Shaping a minibinder against the copper chaperone PCu(A)C

The starting design is a 64-residue minibinder with two helices, both lying against the copper chaperone PCu(A)C from Ferrovum. All structures and outcomes here are computed rather than measured, and real binding may differ.

Target: MQRSMFWIIVASLMGSASMVQALEMNSPIPAYTLNLEGGGKVTAQSEQGHVTLLHFWASWCVPCLKEMPRLEKLYQKYHAQGLDIVAIDMDSDEDLPMARDMMKHYHFPWVLKSHAEVDEFGRIWRMPLSILVDRKGIVRQNAWAADDDQGLPESVLVAGIEPLLGRSSVPVPQAGVQAVPPPIIQVLHPMARATAPGQEEGVVYLTLVNPGDHEDALEGADSPVSDHVMLHQTMEMEGDMAHMAHMEHEYHLVIPAHGQVTLAPGGHHLMLEDLDHPLVAGQTVPLNLHFQHGADVHVDVPITPLVP

Starting design: MYYLWRAIRRLFRARRAYRKFKREYLAAKSEEERMAVIEKYEKDLLDMQAAKRQLLRLLRFFSR

Computed backbone of the complex, before any changes:
Amino acid sequence: MQRSMFWIIVASLMGSASMVQALEMNSPIPAYTLNLEGGGKVTAQSEQGHVTLLHFWASWCVPCLKEMPRLEKLYQKYHAQGLDIVAIDMDSDEDLPMARDMMKHYHFPWVLKSHAEVDEFGRIWRMPLSILVDRKGIVRQNAWAADDDQGLPESVLVAGIEPLLGRSSVPVPQAGVQAVPPPIIQVLHPMARATAPGQEEGVVYLTLVNPGDHEDALEGADSPVSDHVMLHQTMEMEGDMAHMAHMEHEYHLVIPAHGQVTLAPGGHHLMLEDLDHPLVAGQTVPLNLHFQHGADVHVDVPITPLVP
Amino acid sequence: MYYLWRAIRRLFRARRAYRKFKREYLAAKSEEERMAVIEKYEKDLLDMQAAKRQLLRLLRFFSR
Repeated sequence: MQRSMFWIIVASLMGSASMVQALEMNSPIPAYTLNLEGGGKVTAQSEQGHVTLLHFWASWCVPCLKEMPRLEKLYQKYHAQGLDIVAIDMDSDEDLPMARDMMKHYHFPWVLKSHAEVDEFGRIWRMPLSILVDRKGIVRQNAWAADDDQGLPESVLVAGIEPLLGRSSVPVPQAGVQAVPPPIIQVLHPMARATAPGQEEGVVYLTLVNPGDHEDALEGADSPVSDHVMLHQTMEMEGDMAHMAHMEHEYHLVIPAHGQVTLAPGGHHLMLEDLDHPLVAGQTVPLNLHFQHGADVHVDVPITPLVP
Repeated sequence: MYYLWRAIRRLFRARRAYRKFKREYLAAKSEEERMAVIEKYEKDLLDMQAAKRQLLRLLRFFSR
């Protein structure tokens, strides 16, 4: 009779231990899964070796929104050194279109709450709230938030994150993130100029943004409206840039990890040689871009008038 | 009783301001402009968050 009561009490205590509801500081982060918008998956295992910041936010949360550009700045600066940021969106379905529009301005990945398996974190009862995890998967901030409506200052974020990045001179493998494809190179502000009468060449400008952890390179392009798409440099640029004018069919334009390259007037541009037809304002030019590592990107480039 | 309909009225007022915020935010062309829009509507957005919390608390009370 007493020994039977012992087993019942022990079983109850074991059940009680499983009821720990909150993240503990300086303890291993529990299991989680984030099925990212745009594809890919992040887990506690896949983040081993990285400093991870999980940012709980919503499109109506003022201090969250004020933190976003600070987080973007830190992401740009530290991502190559092992900082991962994931924004966990807490918006209801009604506000998801706004959240998607806001996230277009940021390069760190994000996840909808419906696609985030974070039950083991306990209840998220305030916003903004960030969780900071070191390279060994240990929680270093379990409810990181400012006490005011302004959000965590950049200086506070740096002070918490930078020491954890420490001696990251050794490349950190993405163990457990093996199912995540390389990020797609993003094309911003594509533009082509309408051609003048008798002009047989078109000019395309655009910005290439690499959200990934590894450098990539533009290595080719094609269009059905042109025989050859070449990378050219304007004569106004001096020195080493003039030598790049020899890279016609097999060029290698490096796009740094978490960086961008702008093809703009006065710099590099894509030349559409031997056009089949004039480029007419108001129409588009289909363009396929080929990268060293990333997937090909198709873009419909709008054609703008010649004048200024 | 009075607090419930006041919370509902407060939420409607806040949602109107939120629609104006969304429109101006989407029209902004730079991070500086977007931050300026956030600053412009800061009080209204904070009030909306407070109104949602108040209403949720009241609904839990009446749902028991």

On the binder's first helix, R15 forms a salt bridge with the target's E94, and Y18 hydrogen-bonds to the target's S59 and touches W60. Binder residues F21, K22, Y25 and L26 cover a target patch made of M98, D101 and M102.

On the second helix, binder residues E31, R34, M35 and I38 meet the target's L65, K66, P69, H105 and Y106, while E39 and E42 both pair with the target's K66. Farther along, the binder's L45 and L46 rest on target V62, and its M48 and Q49 on target W60. Each variant is built from, and compared with, the working design, meaning the best one up to that point.

Q: Were the binder to carry I38W, how would it fare against the target?

A: Likely far worse than the starting design. The binder's I38, on the second helix, nestles against the target's L65 and K66. With tryptophan there, the model cannot place the binder reliably. A space that suits a compact, branched side chain probably has no room for a double ring. The change is dropped.

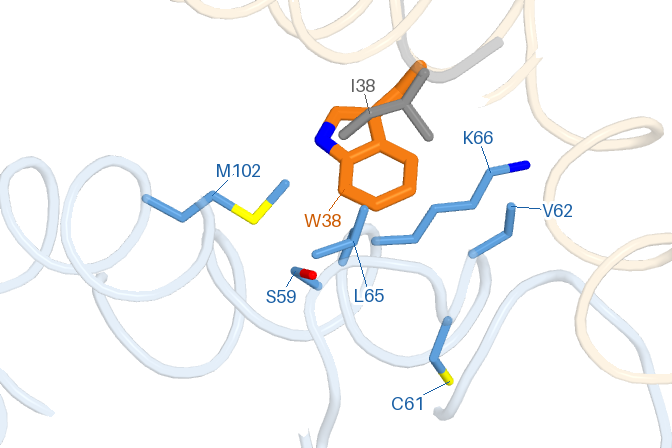
I38W laid onto the earlier pose near target residues V62, L65, K66 and M102, with the old side chain gray, the new one orange and the target's residues blue. These views use one predicted model apiece and draw its polar contacts as dashes; a bond that most other predictions lack is treated as absent in the text.

Q: Weaker or stronger: the binder with K52Q/R60K?

A: Neither, by prediction. Both positions are on the binder's second helix. K52 only grazes the target's D95, and glutamine gives up that touch. Position 60 has no lasting contact as arginine or lysine. The binder moves somewhat, but there seems to be little to lose at either position in this design. Neither change is kept.

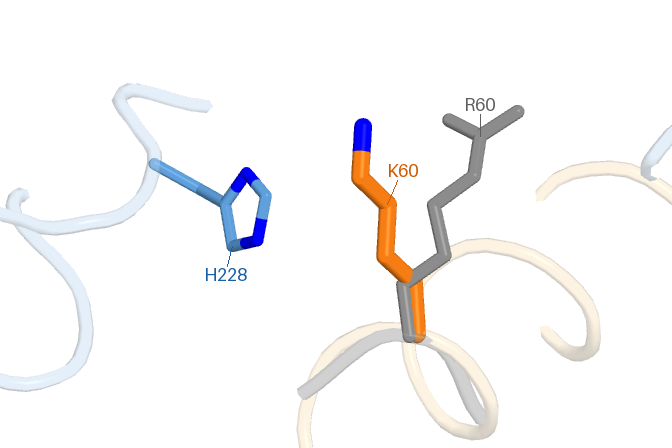
R60K, with the old binder laid onto the new pose and target H228 drawn.

Q: Does the E42K/L46H variant bind the target more tightly than the working design?

A: Yes, it is predicted to bind more tightly. The binder's E42 touches target V62, pairs with K66 and hydrogen-bonds to Q150. Lysine keeps the V62 contact and trades the polar links for a salt bridge with the target's D149. One turn along the second helix, L46 touches both V62 and D149, whereas histidine touches only V62. As the binder resettles, its R15 gains a salt bridge with target D95 and its L45 reaches target W60.

Offering the acidic D149 a positive partner in place of a leucine neighbor plausibly helps, though the two changes arrive together and neither can take the credit alone. Both enter the working design.

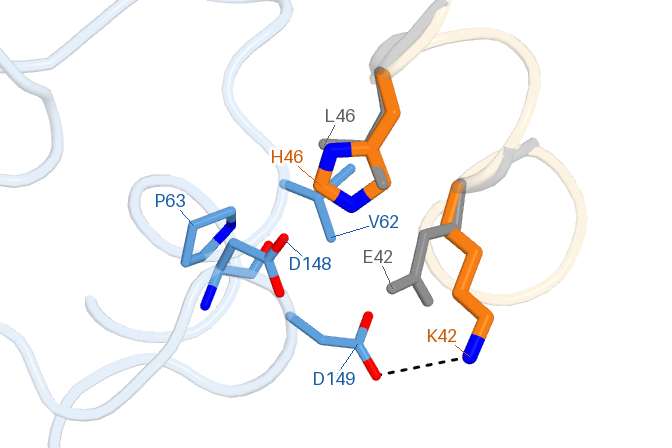
E42K/L46H, with the old binder laid onto the new pose, beside target V62, P63, D148 and D149.

Q: Does R34E sacrifice binding strength?

A: Yes, a great deal of predicted strength is lost. The binder's R34, early in the second helix, lies against the target's H105, and the glutamate variant has no dependable docked position. Arginine offers a long chain and a flat, positive tip that can lie along a histidine ring. Glutamate is shorter and negative, and it follows three other glutamates in the binder, so both reach and charge may be at fault. R34 stays.

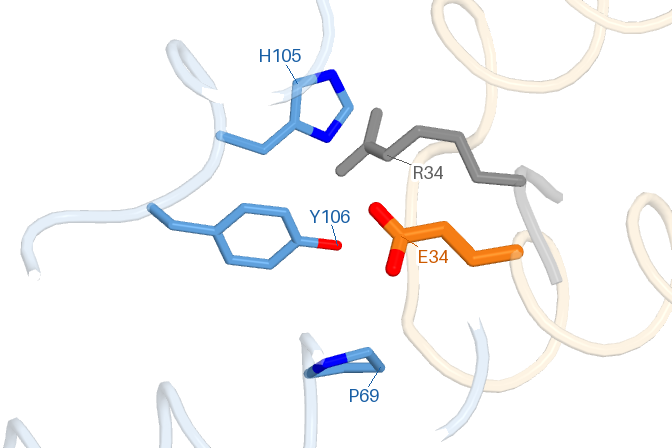
R34E with target residues P69, H105 and Y106.

Q: Is binding lower or higher after L58W?

A: Neither; it is expected to be essentially the same. Position 58, toward the end of the binder's second helix, makes no consistent contact with the target as leucine or tryptophan. The binder's placement changes a little, but the larger ring finds no partner and is not adopted.

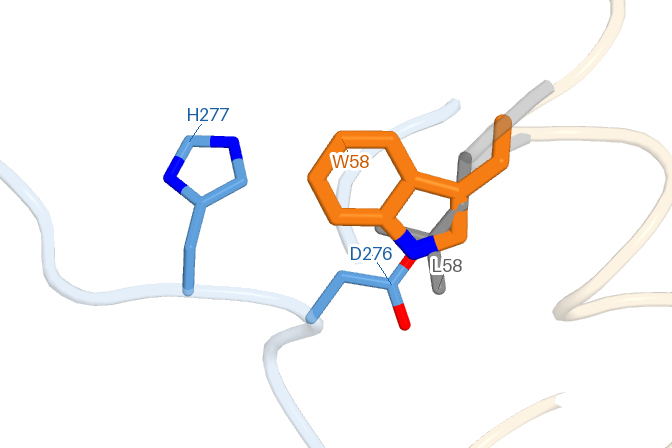
L58W, with the old binder laid onto the new pose and target D276 and H277 drawn.

Q: How would a binder carrying R15H/R64Y fare relative to the working design?

A: Likely on par with it. On the binder's first helix, R15 forms salt bridges with the target's E94 and D95, and the shorter, mostly neutral histidine loses both. Position 64, at the binder's tail, stays free of the target either way.

In the adjusted pose, binder Y25 picks up target H105 and binder E31 leans on target Y106, while binder Y18 and L26 lose touch with target W60 and M98, respectively. The gains may offset the losses, or the exposed salt bridges may be worth little. The working design keeps both arginines.

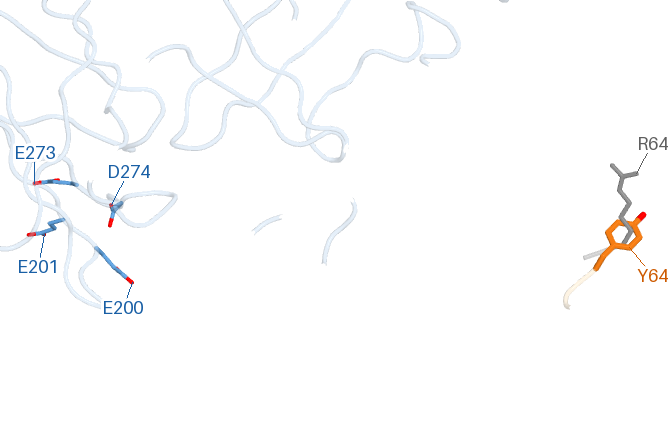
R64Y with target residues E200, E201, E273 and D274.

Q: Does R57V make the binder weaker or stronger?

A: Neither, according to the model. The binder's R57 sits late in the second helix with no persistent hold on the target, and valine has none either. Despite some movement of the binder, removing this charge appears to matter little. The change is set aside.

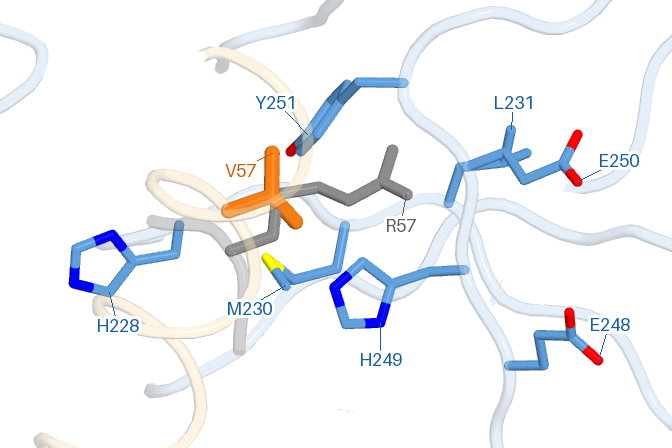
R57V with target residues including H228, M230, E248 and E250.

Q: Does the Y3F variant hold the target more tightly than the working design?

A: No, it is modelled to hold about as tightly. The change removes a hydroxyl near the start of the binder's first helix. The pose drifts, but neither ring engages the target in a lasting way, so there is no interface hydrogen bond to lose. Y3 remains.

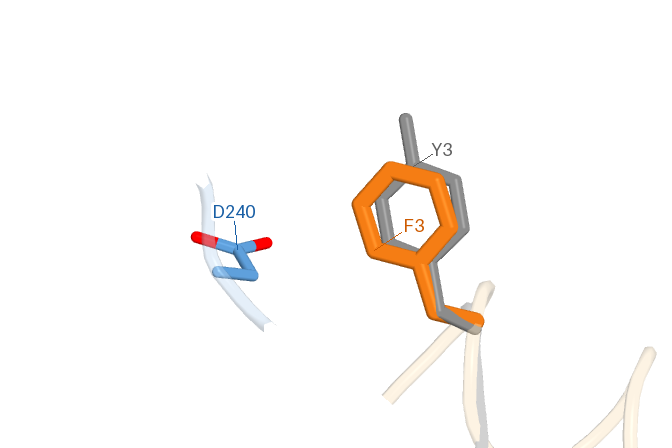
Y3F, with the old binder laid onto the new pose and target D240 drawn.

Q: Does Q49G come at a cost in binding strength?

A: No, predicted strength improves. On the second helix, the binder's Q49 rests against the target's W60, which glycine only brushes. The binder repositions, and its E31 gains side-chain packing with target Y106 at the other end of the interface.

Glycine usually destabilizes a helix, and the local contacts do not explain the gain. One possibility is that removing the glutamine lets the helix settle more comfortably beside the bulky tryptophan. Q49G joins the working design.

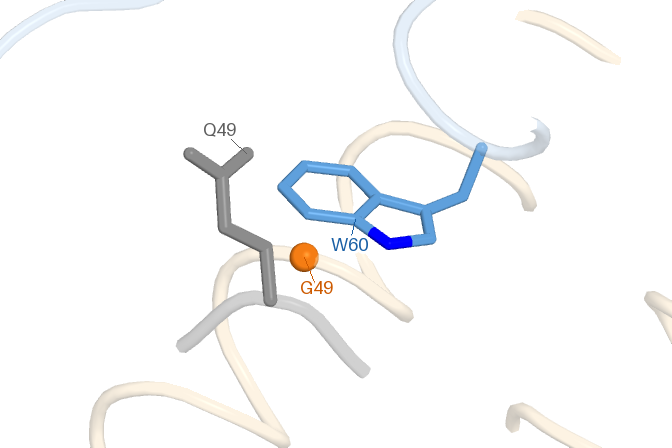
Q49G beside target W60.

Q: After M35Y/R57M, is binding lower or higher?

A: Much lower, the prediction says. The binder's M35 lies on the target's P69, whereas tyrosine leans on K66 instead. Position 57, farther along the same helix, stays clear of the target. With the binder displaced, its E31 loses both its hydrogen bond and its packing with target Y106. Binder Y25 now hydrogen-bonds to Y106 and binder F21 reaches target L65, apparently without making up the loss.

Since position 57 tolerates valine and touches nothing, the rigid tyrosine is the likelier culprit, although it is not tested alone. Both changes are discarded.

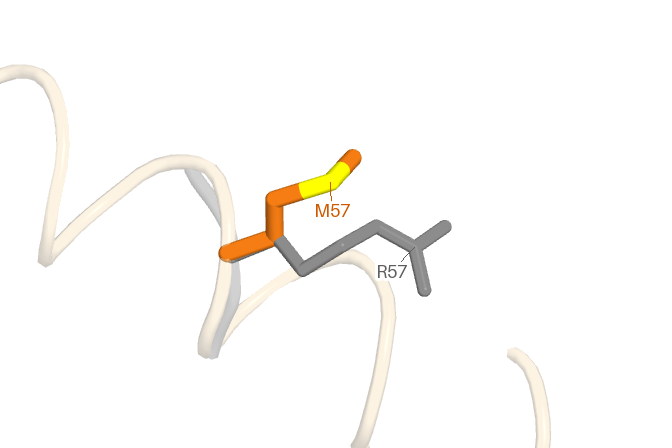
R57M, with the old binder laid onto the new pose and no target residue close enough to draw.

Q: Were the binder to carry F61A, how would it compare with the working design?

A: Likely about level. Near the end of the binder's second helix, neither phenylalanine nor alanine maintains contact with the target, which probably explains why a whole ring can go with so little effect. The working design retains F61.

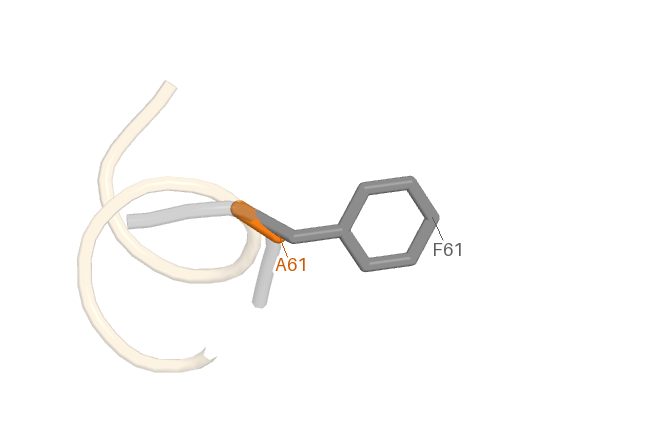
F61A, with the old binder laid onto the new pose and no target residue within drawing range.

Q: Weaker or stronger: the binder with M48F?

A: Stronger, as computed. The binder's M48, on the second helix, touches the target's W60. Phenylalanine keeps that contact and extends to target D95, while binder K52 loses its touch on W60. A broad, rigid aromatic ring probably complements the tryptophan better than a flexible methionine does. M48F is carried forward.

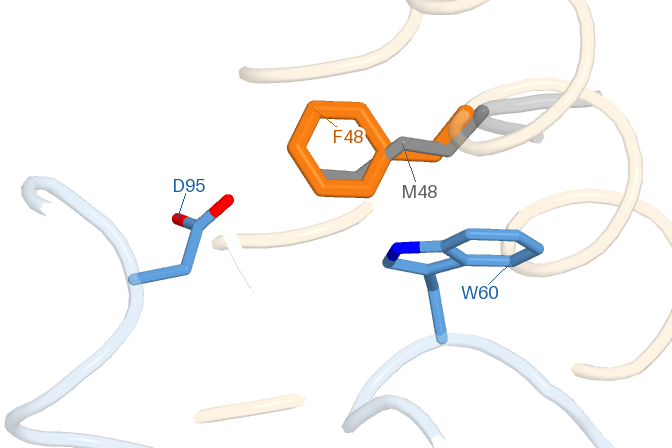
M48F with target W60 and D95.

Q: Does the F48D variant bind more tightly than the working design?

A: No, it is predicted to bind far less tightly. Where the binder's F48 lies against target W60 and D95, aspartate hardly reaches W60. The binder moves and its K52 loses a hydrogen bond to target S92. Binder E39 is also no longer near the like-charged target D149, but any relief is evidently too small.

Aspartate removes nonpolar surface and brings a negative charge toward D95. Together with the methionine and phenylalanine results, this suggests that the position needs a large hydrophobic side chain. F48 stays.

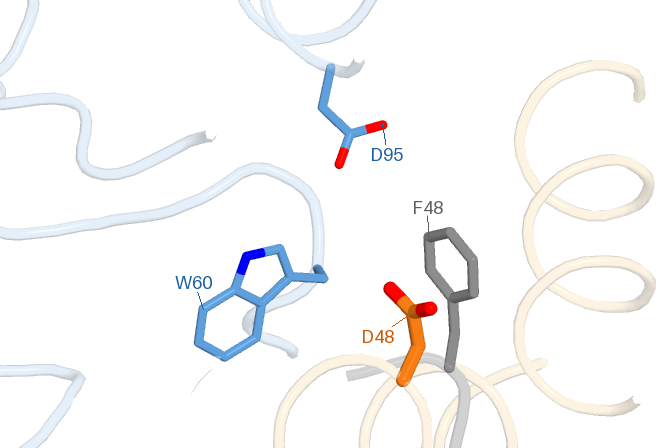
F48D with target W60 and D95.

Q: Does F21L/E39K sacrifice binding strength?

A: Yes, the expected loss is large. On the first helix, the binder's F21 spans the target's M98 and M102, and leucine reaches only M98. On the second, E39 forms a salt bridge with target K66 while sitting close to the negative D149. Lysine at 39 finds no stable partner, and the binder adopts a different pose.

Thinner cover over the methionines and a positive charge facing K66 could each do harm, and this variant cannot separate them. Neither change is kept.

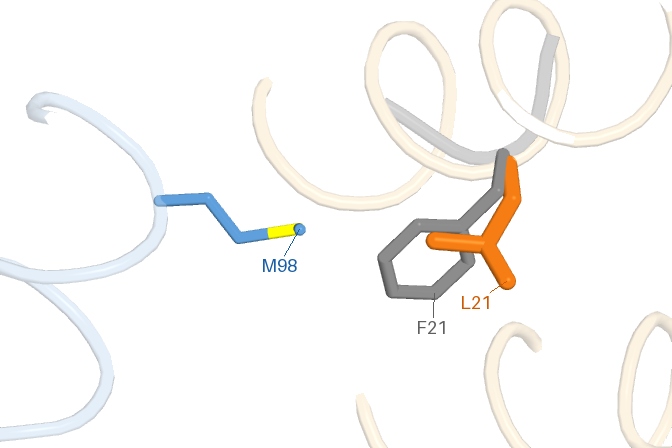
F21L, with the old binder laid onto the new pose and target M98 drawn.

Q: Is binding lower or higher with R16K?

A: Neither; the prediction is essentially unchanged. Position 16, on the binder's first helix, keeps its positive charge and has no regular contact with the target in either form. Binder E39 is no longer close to target D149, with no evident benefit. R16 remains.

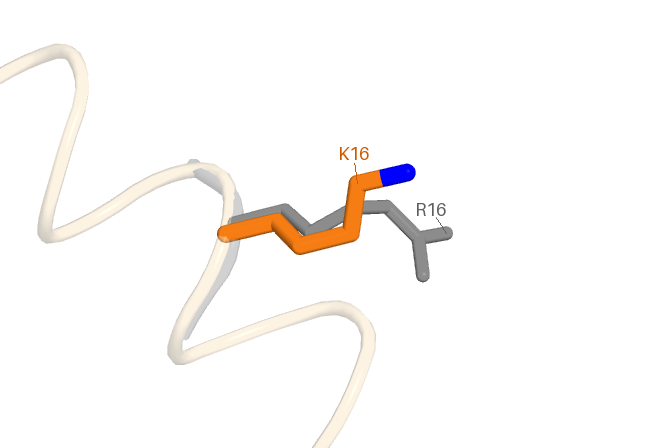
R16K, with the old binder laid onto the new pose and no target residue near enough to show.

The best design overall carries E42K/L46H/M48F/Q49G. It is predicted to bind far better than the starting design, and its interface is modelled with confidence.

Final design: MYYLWRAIRRLFRARRAYRKFKREYLAAKSEEERMAVIEKYKKDLHDFGAAKRQLLRLLRFFSR

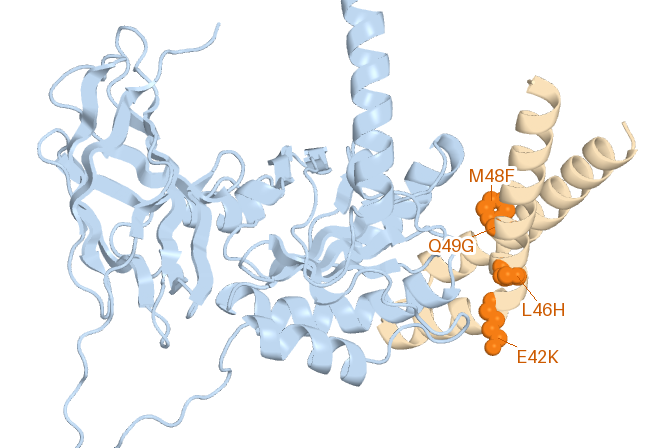
The whole final complex, with the target pale blue, the binder pale orange and the side chains that differ from the start shown as orange spheres.

For this target, the predictions favor nonpolar side chains that fit closely. Binder position 48 does best with an aromatic ring against target W60, supported by L45 over W60 and V62, and with glycine in place of glutamine at 49. Position 38 suits a compact isoleucine against target L65 and K66. The favored design also keeps the flexible M35 on target P69, and the rings of F21 and Y25 over target M98 and M102.

Among polar residues, the predictions favor binder R34 against target H105, E31 hydrogen-bonded to target Y106, E39 paired with target K66, and K42, introduced together with H46, paired with target D149. Binder Y18 hydrogen-bonds to target S59, and K52 reaches target S92 and D95. The salt bridges from binder R15 appear dispensable, at least alongside R64Y.

The predictions argue against tryptophan at binder position 38, glutamate at 34, aspartate at 48, and the pairs M35Y/R57M and F21L/E39K. The substitutions tried away from the interface, at 3, 16, 57, 58, 60, 61 and 64, bring no predicted gain.